Mutating a minibinder against a universal stress protein

The target is a universal stress protein from Actinomycetota.

Target sequence: MGYRNVIVGTDGSETAELAVRHAAHLALAFGARLTIVTAFAPQPAAPTDIAEVPEDLKWRITDSAAADERAESAQRIAKELGVKDVRRRTSSGDPAAAIIDVAEDTGGDLIVVGSKGMASPSRFVLGSVPNKVSHHTPCDVMIVHTAS

Starting binder: MKMDEILKEIIEEYNADIDDYFLQINDKDGNTIKIQAIKNKEQIDEFLKELGKIRVRKNSKYKVDLVYYETGESITAIFTYDENGKLVKTRVFD

Here is the predicted structure of the unmutated complex.
């Protein structure tokens, strides 16, 4: 039994790059597709849409161009490692929800996430993304420990 | 059941009245339809009213995030509509 479509989430961090490299090696080992997911918060239609959002939460409102660049960078890494079928998806909203939504939409059968997201790298066991993915996932999950 | 009715049930189920949060709805292409700060129940009702006015598109998704101010944690609901404009799937991520 093997995987056919490996899903990996990335936020562009060095920690996320490690998860991408691990997912790429798994995809190579199984001859699987690698699907790279980056989440973004959509841009408001008008400035007044964000006026009431507290300043410390406005980081949730980013544009899709930055997410596209992160996904493209991860795709290049996977192709340089030799993965033949690399797809990328940029999805809006919460990162864990985005990863799971893409896995459901594309028939992903393995989700690979790092133990830590955009927060400071640390040796804690699980961040919010791997916890939420594990709770809601439609398929197998691999958590890549990125602390050393 | 319609998107606004389901969201109302989600808000009630999670008892989101003990903290301040914002609600944001986006379409599948990442366009923001509405963002609203929630500090009282009247603002919930206002958001739900606006949500009920949305003309849903066929073969589409709508994503609603409820984001707590204090923690930045979120509840996300994804509403999927088929080729007939019928709501066929609701996923909630908490």
């Amino acid at each position: 039994m093997g995987y056919r479509n490996v899903i990996v989430g990335t936020d562009g961090s060095e920690t996320a790059e490690l998860a991408v490299r691990h997912a790429a090696h798994l995809a190579l080992a199984f001859g699987a597709r690698l699907t790279i997911v980056t989440a973004f918060a959509p841009q408001p239609a008008a400035p007044t849409d964000i006026a009431e959002v507290p300043e410390d939460l406005k980081w949730r409102i980013t544009d899709s161009a930055a997410a596209d660049e992160r996904a493209e960078s991860a795709q290049r890494i996977a192709k340089e490692l030799g993965v033949k079928d690399v797809r990328r998806r940029t999805s809006s909203g919460d990162p864990a929800a985005a990863i799971i939504d893409v896995a459901e939409d594309t028939g992903g059968d393995l989700i690979v996430v790092g133990s830590k997201g955009m927060a400071s790298p640390s040796r804690f066991v699980l961040g919010s993304v791997p916890n939420k993915v594990s709770h809601h996932t439609p398929c197998d999950v691999m958590i890549v420990h990125t602390a050393s | 059941m319609k998107m606004d009715e389901i969201l109302k049930e989600i808000i009630e189920e999670y008892n989101a009245d003990i903290d301040d949060y914002f609600l944001q709805i986006n379409d599948k292409d990442g366009n923001t339809i509405k963002i609203q700060a929630i500090k009282n129940k009247e603002q919930i009702d206002e958001f739900l009213k606006e949500l009920g006015k949305i003309r849903v598109r066929k073969n589409s998704k709508y994503k609603v995030d409820l984001v707590y101010y204090e923690t930045g944690e979120s509840i996300t609901a994804i509403f999927t509509y088929d080729e007939n404009g019928k709501l066929v799937k609701t996923r909630v991520f908490d």

All structures and binding effects here are computed rather than measured, so however plausible, they remain predictions.

The first candidate is G30K/K63Y/Y69F, and predicted affinity rises. Binder K30 reaches target T90 and hydrogen bonds to it. Binder Y63 lies against target S91 and hydrogen bonds to D101, replacing lysine's salt bridge to D101 and its bonds to S91 and S92. Binder F69 gives up a hydrogen bond to the backbone of target E52 but covers E52 and V53 as well as P54. Broader packing may outweigh the lost polar contacts, though no single mutation can take the credit. This becomes the incumbent, the design on which further mutations are made.

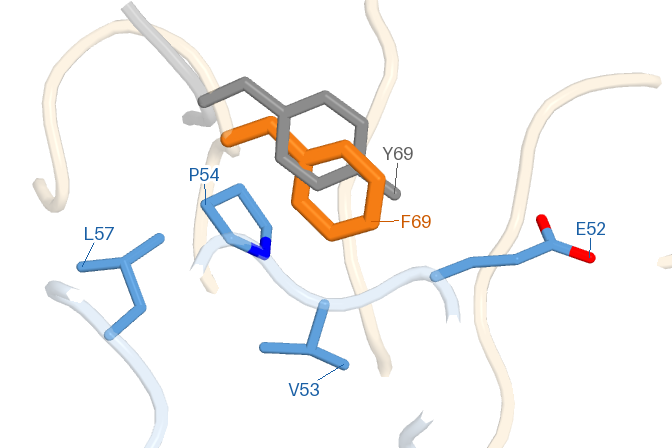
Y69F beside target E52, V53, P54 and L57, with the old side chain gray, the new one orange and target residues blue. Here and below, any dashes link polar atoms that lie close in one sampled model; some don't hold up in repeat predictions, and the text doesn't count them.

With Q24T, the modelled interface improves. On the binder's first strand, glutamine rested against target I61, whereas threonine meets target P42. Threonine suits a strand and can offer its methyl group to the proline ring, either of which could help. T24 is carried forward.

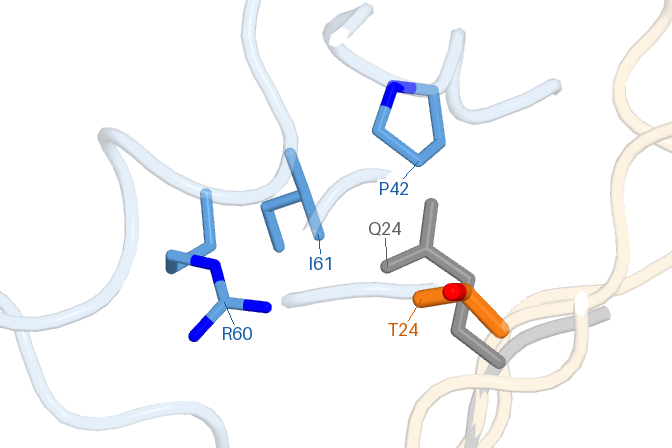
Q24T with target P42, R60 and I61.

K2E leaves predicted affinity about level. Neither side chain makes lasting contact with the target from this loop at the binder's N-terminus, which probably explains why reversing the charge matters so little. The incumbent keeps K2.

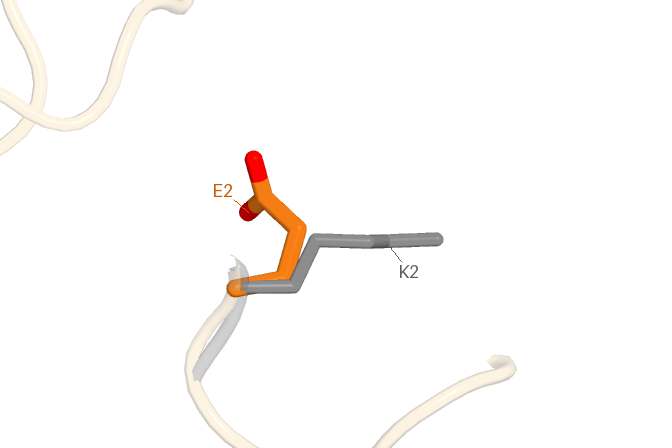
K2E, with no target residue near enough to draw.

Next is N26T/K30H/F69V, and computed binding goes down sharply. Binder T26 touches target S92 instead of F40 and P42, while binder H30 sits against target F40, S64 and T90. Binder V69 only grazes the target E52 to P54 loop that phenylalanine covered. The binder also shifts, and its F22 loses target V53, L57 and R60. Lost hydrophobic packing is a likely cause, but the mutations cannot be separated. None is kept.

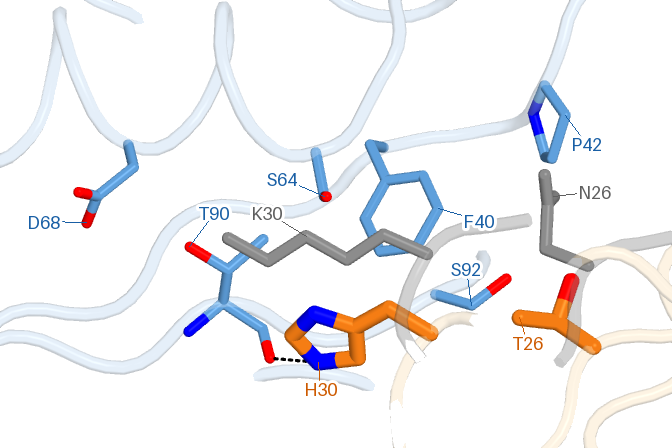
K30H and N26T among target F40, P42, S64, D68, T90 and S92.

G72K brings a large predicted loss. The glycine, on the binder's fourth strand, lies at the edge of target L57 and R60, and the mutant cannot be placed reliably on the target. A long side chain may not suit the local space or backbone shape. G72 stays.

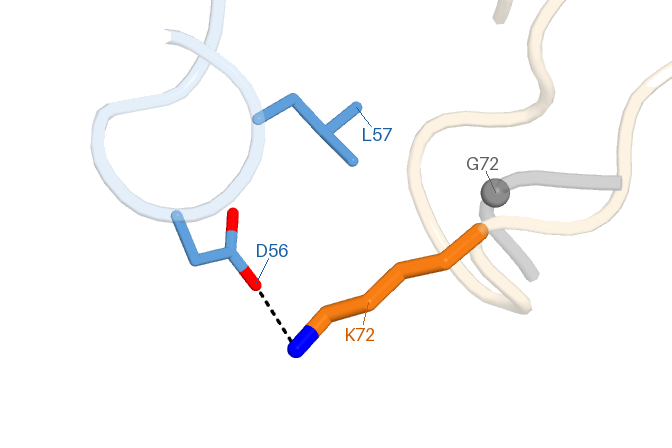
G72K near target D56 and L57.

For N26F, predicted affinity is higher. The asparagine on the binder's first strand already touched target F40 and P42, and phenylalanine keeps both while extending to S91 and S92. An aromatic ring plausibly suits the target's phenylalanine and proline better than a small amide does. F26 joins the incumbent.

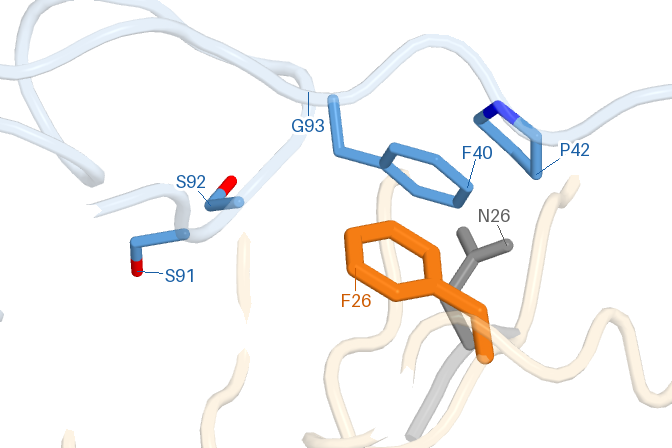
N26F with target F40, P42, S91, S92 and G93.

E70S makes no appreciable difference to computed binding. The glutamate in this binder loop has no stable partner, and serine merely brushes target F124, so little seems to be at stake. The incumbent stands.

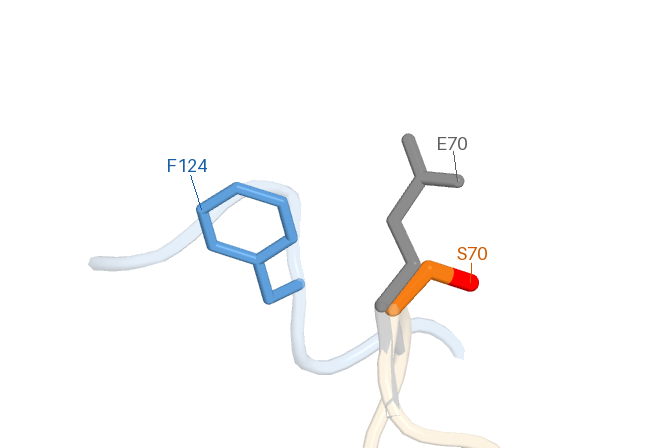
E70S near target F124.

With F69L, predicted affinity falls steeply. Leucine still meets target V53 and P54 but loses E52. Farther away, binder T24, F26 and I35 lose target P42, S91 and Q43, respectively. Hydrophobicity alone appears insufficient here, and a broad ring may help seat the whole binder. F69 is retained.

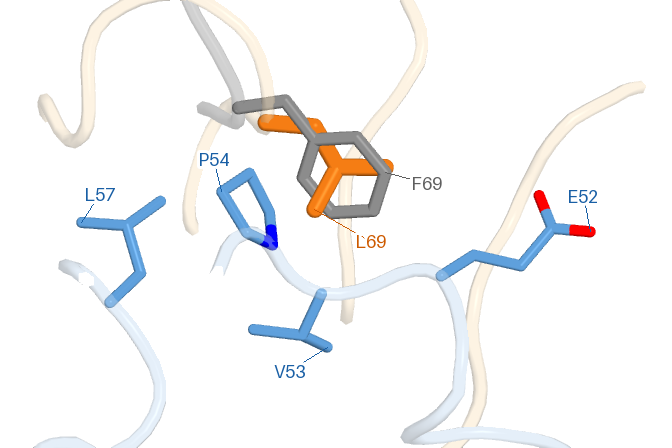
F69L against target E52, V53, P54 and L57.

The candidate F22M/F26A/I78M makes the modelled interface deteriorate badly. In the incumbent, binder F22 nestles among target V53, L57, R60 and I61, binder F26 spans the target's F40 and S92 loops, and binder I78 touches target D101. The mutant has no trustworthy bound arrangement. Removing both rings could explain that, although individual effects are unknown. The candidate is dropped.

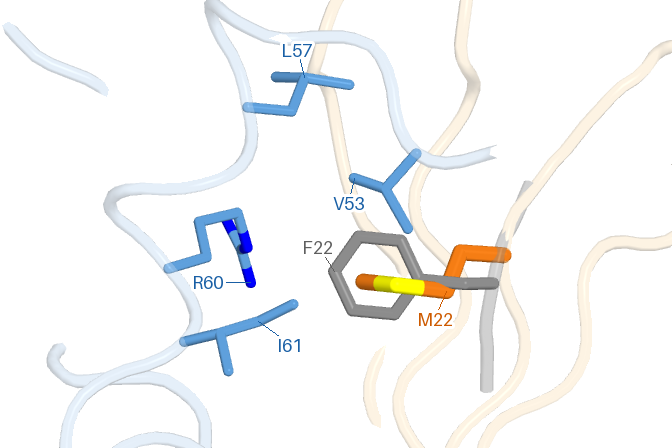
F22M among target V53, L57, R60 and I61.

K61I/V67Y/V92I gives much lower predicted affinity. Isoleucine cannot make the salt bridges from binder K61 to target D101 and D105. Binder V67 only skims target L57 and R60, where tyrosine might crowd, and binder V92 hardly reaches target H136. Without a dependable model of the complex, these explanations remain guesses. The incumbent is unchanged.

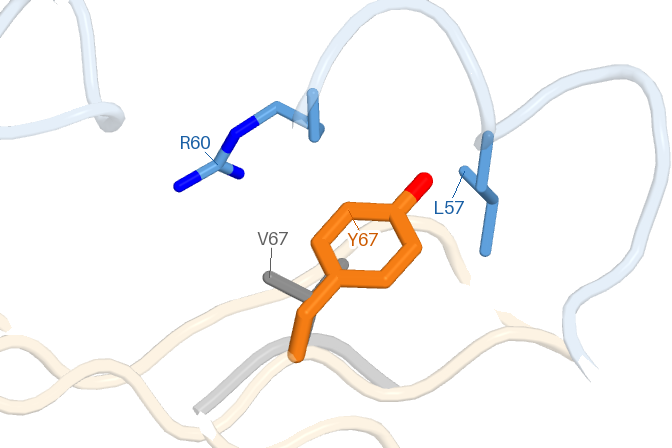
V67Y laid onto the incumbent's pose, beside target L57 and R60.

For A37V/D65G/R91H, the predicted loss is large. Binder A37 is peripheral, but binder D65 forms a salt bridge with target R60 and hydrogen bonds to S92 and the G93 backbone. Binder R91 pairs with target E104 and bonds to the H136 backbone. Glycine has no carboxylate, and histidine is shorter than arginine and mostly neutral, which may be why no convincing complex emerges. These mutations are discarded.

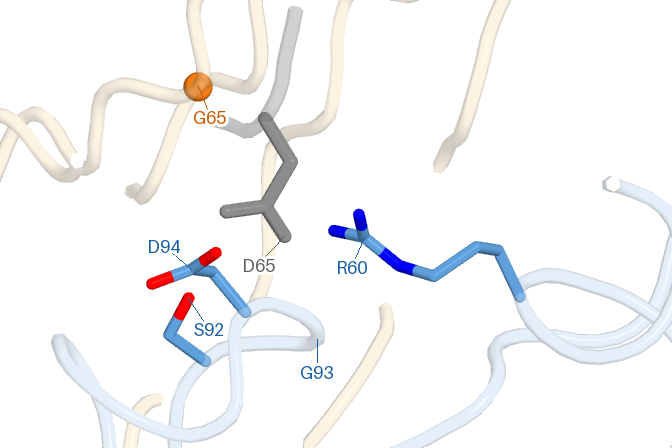
D65G laid onto the incumbent's pose, with target R60, S92, G93 and D94.

G72K returns, now alongside F26, and computed binding goes far down. This time binder K72 is seen against target D56 and L57, forming a salt bridge with D56. Meanwhile binder F26 loses target S91, and binder I35 loses target P42 and Q43. Accommodating lysine seems to cost packing elsewhere, so glycine again stays.

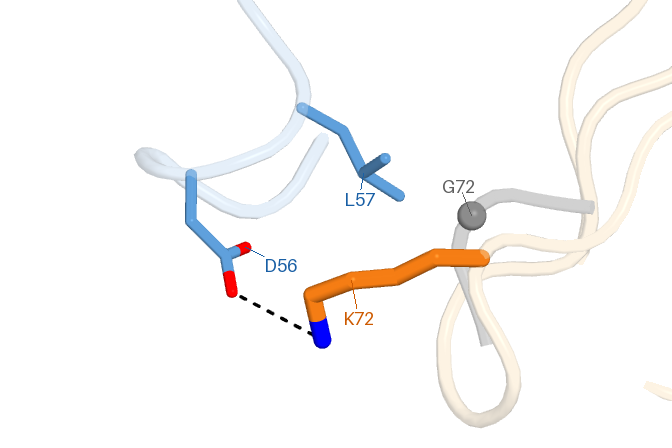
G72K beside target D56 and L57.

Y63L lowers predicted affinity greatly. The tyrosine on the binder's third strand lies over target S91 and S92, while the leucine variant finds no reliable placement. Leucine may fit poorly because it has neither a flat ring nor the long, polar-tipped reach shared by tyrosine and the original lysine. Y63 remains.

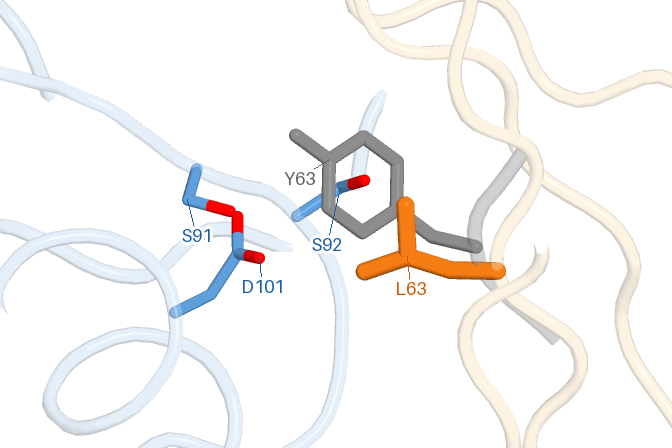
Y63L with target S91, S92 and D101.

Under F26D/T76N/D94Y, the modelled interface deteriorates severely. Binder F26 gives way to a charge beside the nonpolar target F40 and P42, binder T76 loses its methyl group near target A97, and binder D94 loses the side chain that bonded to target H136. Any of these could hurt, and the binding geometry is too uncertain to say which. The incumbent holds.

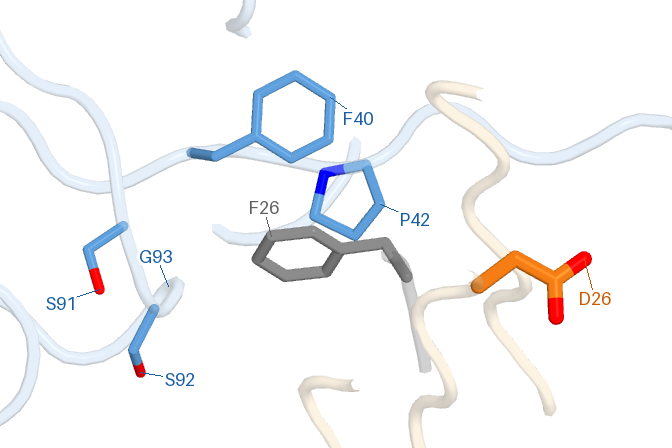
F26D laid onto the incumbent's pose, among target F40, P42, S91, S92 and G93.

Y63G/V67I/F93Y sends computed binding sharply down. The binder loses its ring over target S91 and S92, adds bulk near target L57 and R60, and brings a hydroxyl to the largely nonpolar patch of target A97, I100 and H136. No clear docking results. Losing binder Y63 might suffice, given Y63L, but that is not isolated here. Nothing is carried forward.

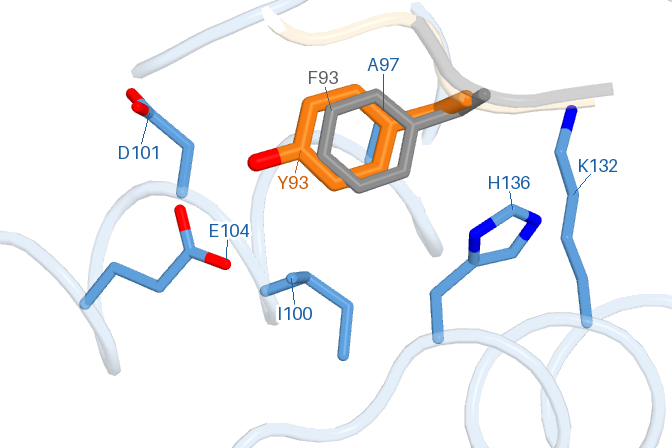
F93Y laid onto the incumbent's pose, with target A97, I100, D101, E104, K132 and H136.

With I78R, predicted affinity is far lower. Isoleucine on the binder's fourth strand leaned on target D101, and arginine forms salt bridges with D101 and E104. However, binder K30 loses its salt bridge to target D68, and binder F26 and I35 lose target S91 and Q43, respectively. The longer side chain may unsettle the sheet's fit despite the matching charges. I78 is kept.

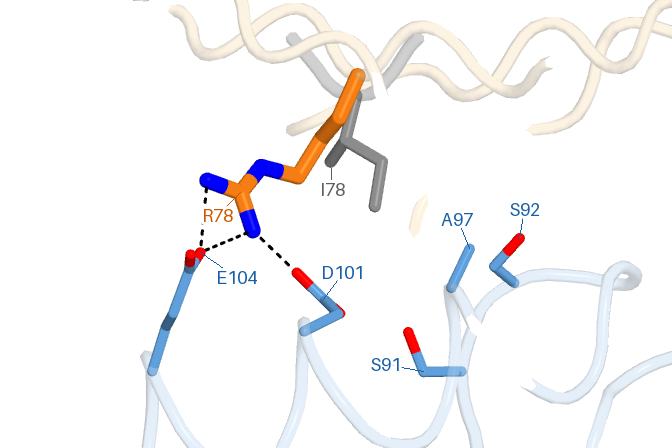
I78R near target S91, S92, A97, D101 and E104.

The best design overall carries Q24T/N26F/G30K/K63Y/Y69F, with a confidently modelled interface and much higher predicted affinity than the start.

Final binder: MKMDEILKEIIEEYNADIDDYFLTIFDKDKNTIKIQAIKNKEQIDEFLKELGKIRVRKNSKYYVDLVYFETGESITAIFTYDENGKLVKTRVFD

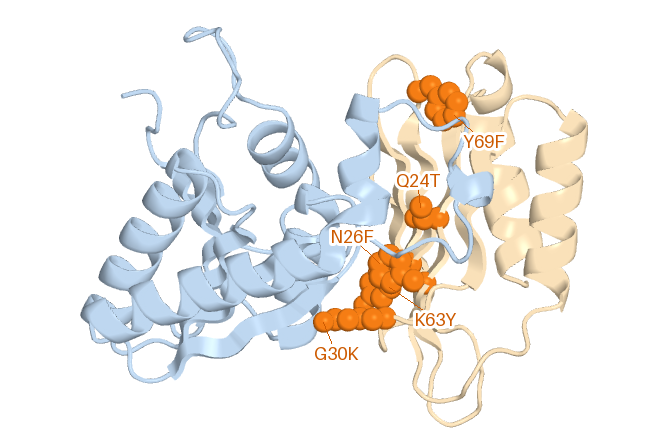
The final complex, with the target pale blue, the binder pale orange and side chains that differ from the start as orange spheres.

The predictions favor a binder sheet that presents aromatic rings across the target's surface. Binder F22 and F69 cover the target region around V53, binder F26 and Y63 cover target F40, P42, S91 and S92 between them, and binder F93 meets target A97, I100 and H136. Single mutations support the rings at binder positions 26, 63 and 69, plus a compact threonine at 24. The case for F22 and F93 rests on contacts and combined mutations.

Around that packing, the favored design matches charges: binder K30 with target D68, binder K61 with target D101 and D105, binder D65 with target R60, and binder K89 and R91 with target E104, though none is tested alone. Binder positions 2 and 70 tolerate the changes tried. The predictions argue against leucine in place of the rings at binder positions 63 and 69, and against lysine at 72 or arginine at 78, where new salt bridges come with lost packing elsewhere.